# Substitutions in a minibinder against a DUF4304 domain-containing protein

Target, a DUF4304 domain-containing protein from Pseudomonadota: MTECNAQFKKTIRLKMYDAFEAAGFTRFRKEGVDWPLHDGFHAWVGLNTALYPDRVDITPNVGVHVVQIEKLCEFKGGKYPYKYDRRVATYAINIGTLDAVGDERAFAFGPQQSDAFIDAECKRLAHIYATAGLDYARSIASYEALLPLLQEYVDTLGGYPERVASCLYLMGRKREAREFVTDFLARHRDYFEGFAVPFLAKLDEEDLVQT

Starting minibinder, 94 residues: EFTLEDLEELLEKVKDILADPDIQDDEEAREDLEEAKNNLEDLIEESKVEPIDKSAVFDVFKEFDKIKRIFLGQFEKLDEFVEEIYKLAEEYIN

Backbone model:
């Protein structure tokens, strides 16, 4: 009946968000759900949804959105400033890498599948998120747990240098944050200065107040 | 070094991404990508009369990276474009 096209992809995505809502997630936009954890930490859900000629594949991602880290990543010095956005993952992984999920890294949907089968698979995936997914999000919902995860890819472009610096700062490790930012800035000035300059100025102002 | 030709090539790829019906049907993705495209267009126009501002180039790259992180694989063409952006930047930085 239905062709495997953009409308089918949208149907699958909307069924997934309905299933998330039924599983206890709060729906804050048409294709977005939330689960507050504590103190500005939120479980983050991302459905990587690829459309192929014969199927839609969902690569399910789970992680956290950390309000205080993402707000510190907002910088004013650049020509095109980076603004806080609730939709951004602070850190996320494929849920299938979790032992409890058993390496199920993709969910496939085809237009030939019955509505009952599709609904059952959406419910099953939402349940995986509501159990293993939330358990994982809780396990990394601290600055101490996040820091090594963010640091692992910090030297790769598209990594997390602003988030490493922010995490260190929020942990009270301001000397380490200054050393990291100064070193990274010296190696990657054009890439990093939009964040680094205002961040260092913030640290300098705080030092003056304390003395 | 980034060249004007590099930036114009990236703009053409963004236009191809925006022409994709899947992206056109997603209002949030379309709006985010059009805003980033407009900033790239502005940067290109400025780069015709001034030396290329490398920090501004990276600001635009980070806009596309942010959009990728919001949609995280929902659009294969966007993911591929962001990977290409960082490969280009890597030749410059690393």
């Amino acid at each position: 009946m239905t062709e495997c096209n953009a409308q089918f992809k949208k149907t699958i995505r909307l069924k997934m968000y309905d299933a998330f809502e039924a599983a206890g997630f709060t729906r804050f936009r048409k294709e977005g759900v939330d689960w507050p954890l504590h103190d500005g930490f939120h479980a983050w859900v991302g459905l990587n949804t690829a459309l192929y000629p014969d199927r839609v594949d969902i690569t399910p991602n789970v992680g956290v959105h950390v309000v205080q880290i993402e707000k510190l990543c907002e910088f004013k010095g650049g020509k095109y400033p980076y603004k806080y956005d609730r939709r951004v993952a602070t850190y996320a992984i494929n849920i299938g890498t979790l032992d409890a999920v058993g390496d199920e890294r993709a969910f496939a949907f085809g237009p030939q599948q019955s509505d009952a089968f599709i609904d059952a698979e959406c419910k099953r995936l939402a349940h995986i998120y509501a159990t293993a997914g939330l358990d994982y999000a809780r396990s990394i919902a601290s600055y101490e747990a996040l820091l090594p995860l963010l640091q692992e890819y910090v030297d790769t472009l598209g990594g997390y240098p602003e988030r490493v610096a922010s995490c260190l700062y929020l942990m009270g490790r301001k000397r380490e944050a200054r050393e990291f930012v100064t070193d990274f800035l010296a190696r990657h000035r054009d890439y990093f200065e939009g964040f680094a300059v205002p961040f260092l100025a913030k640290l300098d102002e705080e030092d003056l107040v304390q003395t | 070094e980034f060249t004007l030709e590099d930036l114009e090539e990236l703009l053409e790829k963004v236009k191809d991404i925006l022409a994709d019906p899947d992206i056109q049907d997603d209002e949030e993705a379309r709006e985010d990508l059009e805003e980033a495209k407009n900033n790239l267009e502005d940067l290109i126009e400025e780069s015709k009369v001034e030396p290329i501002d490398k920090s501004a180039v990276f600001d635009v790259f980070k806009e596309f990276d942010k959009i990728k992180r919001i949609f995280l694989g929902q659009f294969e063409k966007l993911d591929e474009f962001v990977e290409e952006i960082y490969k280009l930047a890597e030749e410059y930085i690393n």

The target site combines basic residues (K9, R13, R29, K79, R87), acidic residues (E31, D85, E162) and packing surfaces at Y80, L157 and Y191. The binder meets it with helices 3, 4 and 5 and nearby loops. All structures and changes in binding are computed predictions, none verified by measurement.

## 1. D59Q and L72I

The starting binder is changed by D59Q and L72I, and predicted binding improves. In helix 4, D59 packs against target Y80 and hydrogen-bonds to the backbone of K79 and Y80. The longer, neutral glutamine keeps these contacts and also reaches target F75 and G78. Loop residue 72 shifts from target W44 to G46. Neither substitution can be credited alone, and both are carried forward as the running best.

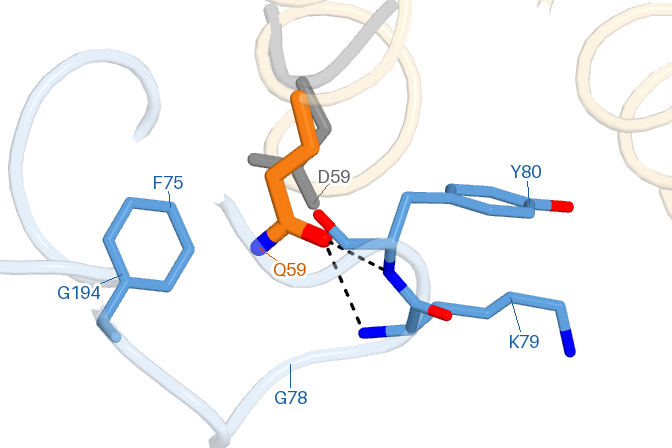
D59Q beside target F75, G78, K79 and Y80, with the old side chain gray, the new one orange and target residues blue. Only one of the repeated predictions is pictured each time, with dashes for its possible hydrogen bonds; the text counts only contacts that most of the models share.

## 2. G73P and Q74F

With G73P and Q74F, the binder is predicted to bind far less avidly, and both are discarded. In the running best, loop residue G73 grazes target N48, T49 and A50, while Q74 rests against R13 and hydrogen-bonds through its backbone to K9. The variant cannot be placed reliably on the target. Proline may forbid a loop shape that glycine allows, but the two effects are not separable.

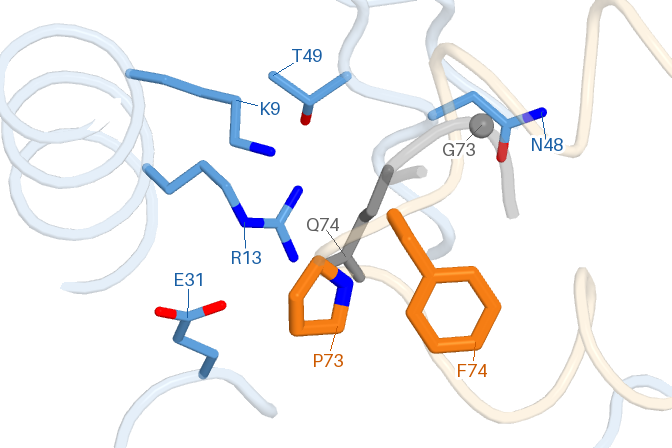
G73P and Q74F with target K9, R13, E31, N48 and T49.

## 3. F58N

The computed consequence of F58N for complex formation is a large loss, so F58 stays. This helix 4 phenylalanine lies against target D190 and Y191. Asparagine still touches Y191 and hydrogen-bonds to its backbone, but leaves D190. Binder S55 and K62 also lose hydrogen bonds to target E193 and Y191, respectively. The ring probably seats this stretch of helix in a way a small amide cannot.

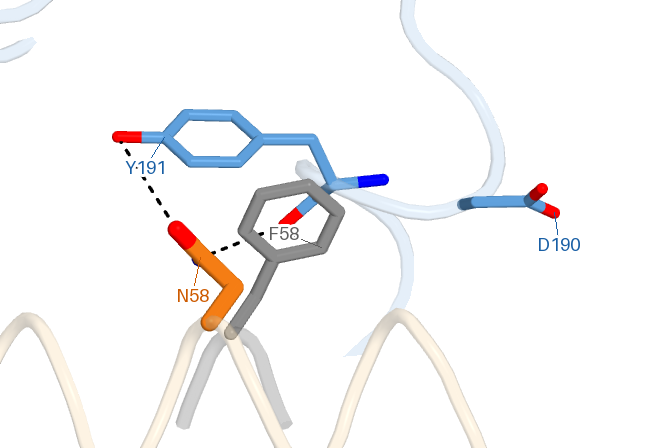
F58N with target D190 and Y191.

## 4. F58Y and F71A

One would expect the variant with F58Y and F71A to bind far more weakly than the running best, and it is dropped. It has no dependable modelled position. The added hydroxyl may fit poorly near target D190 and Y191. Alternatively, F71 in helix 4, which only brushes target R87, may support the binder's own fold.

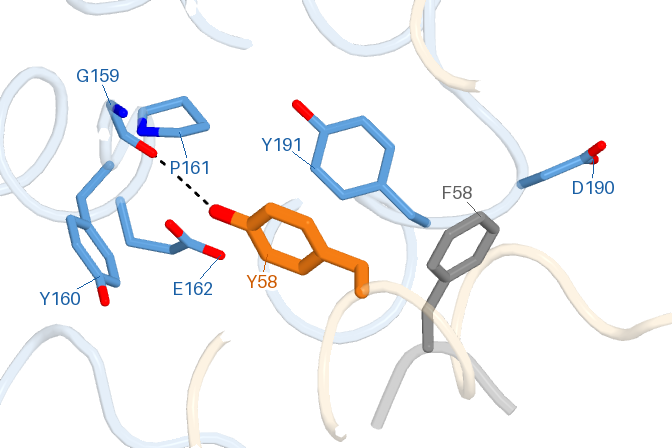
F58Y with target E162, D190 and Y191.

## 5. Y86N

For Y86N, the prediction is a probable wash, and Y86 is retained. The helix 5 tyrosine covers target L157 and G158, whereas asparagine hardly reaches L157. Binder S55 gains a hydrogen bond to the backbone of target D190. The lost packing appears either minor or compensated.

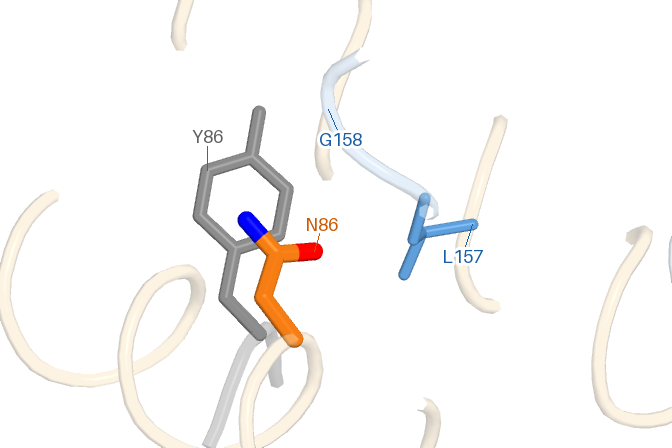
Y86N with target L157 and G158.

## 6. Q74R and Y86F

The binder receives Q74R and Y86F, and predicted binding is impaired, so neither is kept. R74 forms a salt bridge with target E31 but brings positive charge close to R13. F86 holds target L157 and loses G158. Since position 86 tolerates asparagine, repulsion at 74 is a plausible cause, though it is not isolated.

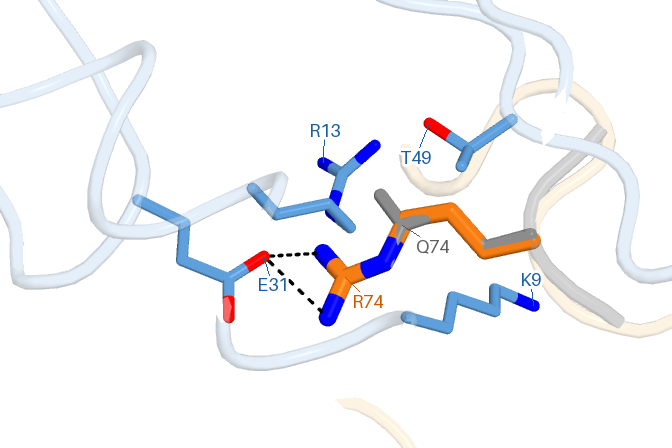
Q74R with target K9, R13, E31 and T49.

## 7. Q74D and I93F

With Q74D and I93F, the modelled binder holds the target less avidly, and the running best stands. D74 gains a salt bridge to target R13 and a hydrogen bond to the T49 backbone. In helix 5, F93 keeps isoleucine's contacts with target L157 and Y191 and adds D190. However, binder S55 leaves target E193, and binder K62 loses its bond to the Y191 backbone. These losses may outweigh the gains, but cannot be assigned to either substitution.

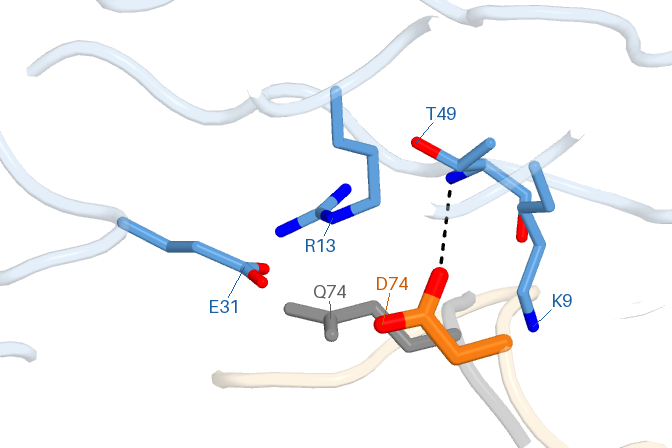
Q74D with target K9, R13, E31 and T49.

## 8. D26R

The predicted effect of D26R on complex formation is a loss, and D26 remains. This loop aspartate sits near the like charge of target E31. Arginine turns that pairing into a salt bridge but approaches the positive R13, which loses its packing with binder Q74. Trading one repulsion for another may explain the result, despite new salt bridges from binder D25 and E27.

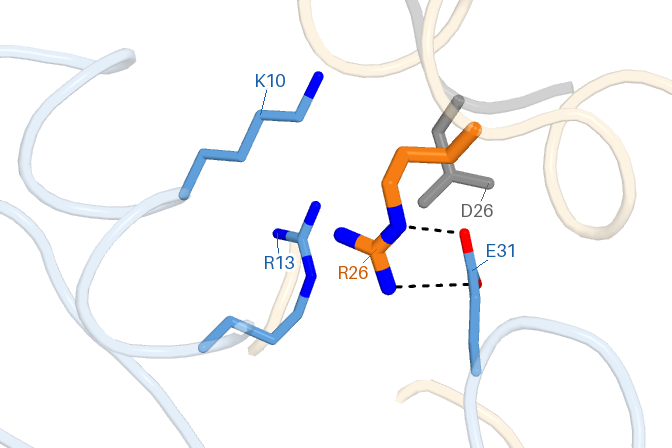
D26R with target K10, R13 and E31.

## 9. E28Q and A56P

The variant with E28Q and A56P is expected to bind far more weakly than the running best and is set aside. In helix 3, E28 forms salt bridges with target R29 and R87, while A56 in helix 4 contacts K79 and Y80. No trustworthy complex emerges for the variant. Removing the charge and placing proline in a helix could each be responsible.

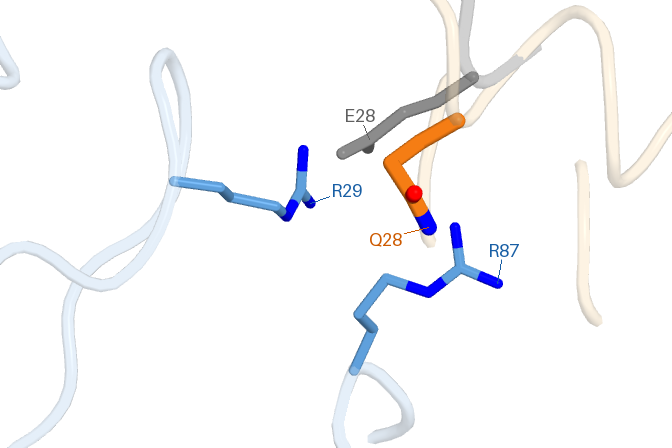
E28Q with target R29 and R87.

## 10. Q74L

For Q74L, the computed outcome is a probable impairment, so Q74 stays. Leucine settles against target N48, T49 and A50, giving up the backbone hydrogen bond to K9 and the contact with R13. Binder I93 also leaves target Y191. A neutral polar residue seems to suit this mixed-charge patch, consistent with the earlier variants at 74.

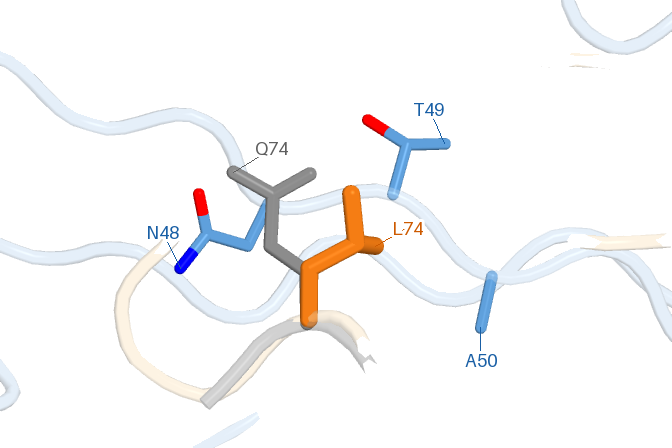
Q74L with target N48, T49 and A50, the old binder superimposed on the new pose.

## 11. A89V

The binder is changed by A89V, with essentially no net effect on predicted binding, and A89 is kept. In helix 5, valine makes fuller contact with target L157 than alanine does, but binder I93 loses target Y191. The two changes may cancel.

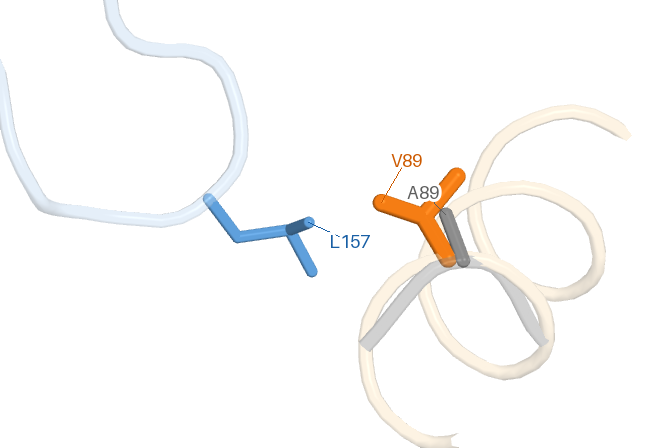
A89V with target L157.

## 12. I93W

With I93W, the binder is predicted to bind more avidly and becomes the running best. Tryptophan retains target L157 and Y191, extends to T156, F184 and H188, and hydrogen-bonds through its backbone to H188. The large indole probably fills a partly aromatic recess that neither isoleucine nor phenylalanine spans.

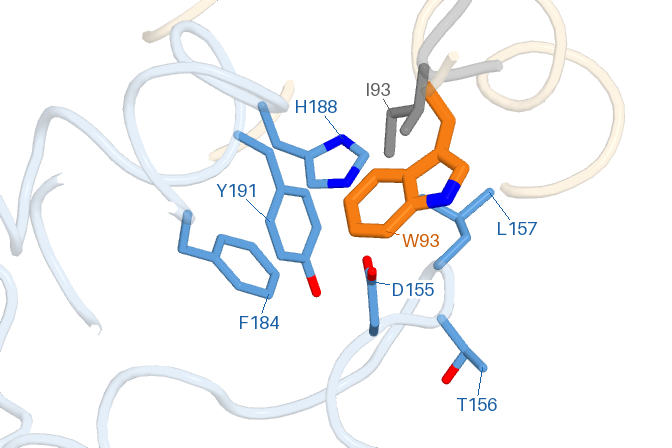
I93W with target T156, L157, F184, H188 and Y191.

## 13. Q59D and W93S

Together, Q59D and W93S bring a large predicted loss in complex formation, and neither is adopted. Q59 hydrogen-bonds to the backbone of target G77, K79 and Y80 and packs against G78 and Y80, whereas aspartate here keeps only the Y80 packing. S93 makes no lasting target contact. Trial 12 suggests that removing the indole matters, but its share is unresolved.

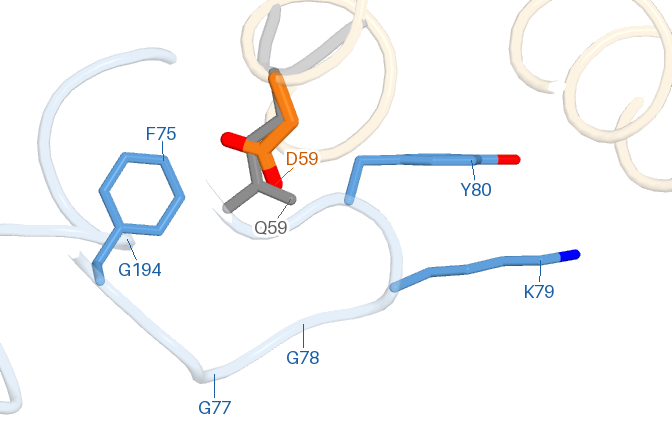
Q59D with target G77, G78, K79 and Y80.

## 14. I70K and Y86F

One would expect I70K with Y86F to bind more weakly than the running best, which is unchanged. In helix 4, I70 lies against target R87 and V88. Lysine gains a salt bridge to D85 but leaves V88 and sits near the positive R87, and binder K66 loses its packing with D85. F86 again loses target G158. Either substitution may contribute.

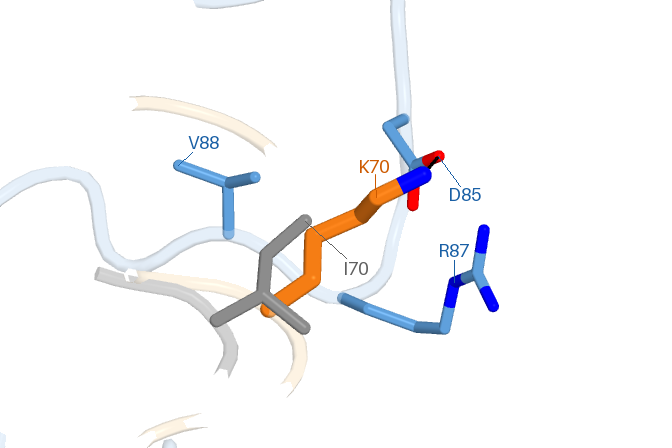
I70K with target D85, R87 and V88.

## 15. A56L

A56L is computed to make little difference and is not carried forward. Leucine adds target K79 to alanine's contact with Y80, while K79 switches its salt bridge from binder D53 to D42. The site seems to accept the bulk without benefiting from it.

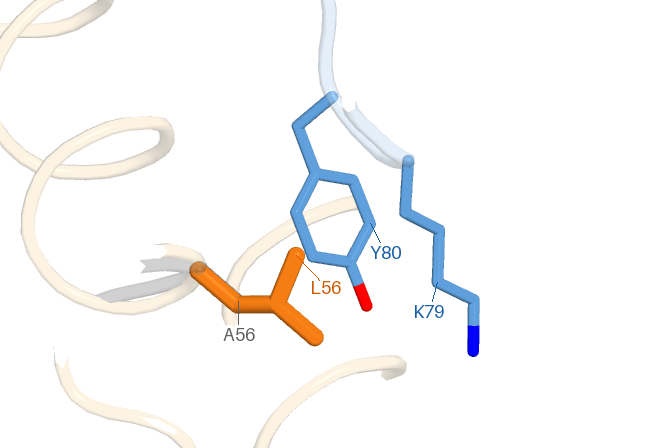
A56L with target K79 and Y80.

## The final design

The overall best, from trial 12: EFTLEDLEELLEKVKDILADPDIQDDEEAREDLEEAKNNLEDLIEESKVEPIDKSAVFQVFKEFDKIKRIFIGQFEKLDEFVEEIYKLAEEYWN

It carries D59Q, L72I and I93W and is predicted to bind far better than the starting design, with a confidently modelled interface.

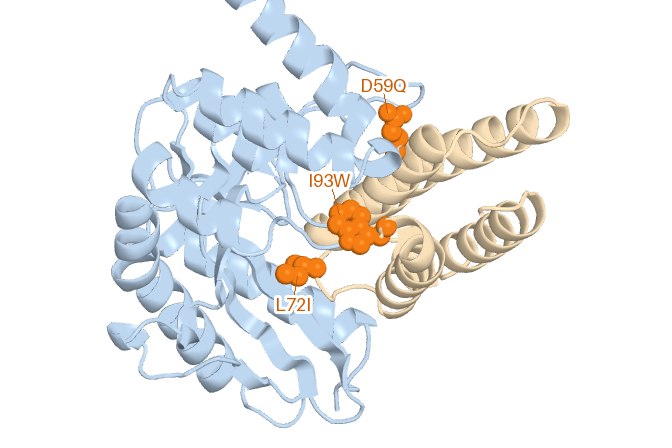
The final complex, with the target pale blue, the binder pale orange and the side chains from D59Q, L72I and I93W as orange spheres.

## What the target wants from a binder

The predictions favor two aromatic anchors on the binder, each supported by a single substitution: F58 against target D190 and Y191, and W93 against L157, F184, H188 and Y191. They also favor neutral, polar Q74 beside target K9 and R13. Binder Q59, which bonds to the backbone of the target's G77–Y80 loop, and I72, which ends up against target N48, are favored as a pair. Less directly, they support acidic E28 facing target R29 and R87, and hydrophobic I70 on target V88.

Extra aliphatic bulk at binder positions 56 and 89 brings no predicted gain, and position 86 tolerates asparagine. The predictions argue against small polar residues at the anchors and against new positive charge near target R13 or R87, even where it creates a salt bridge. Proline at binder position 56 or 73 also looks risky, although each appears only alongside another substitution.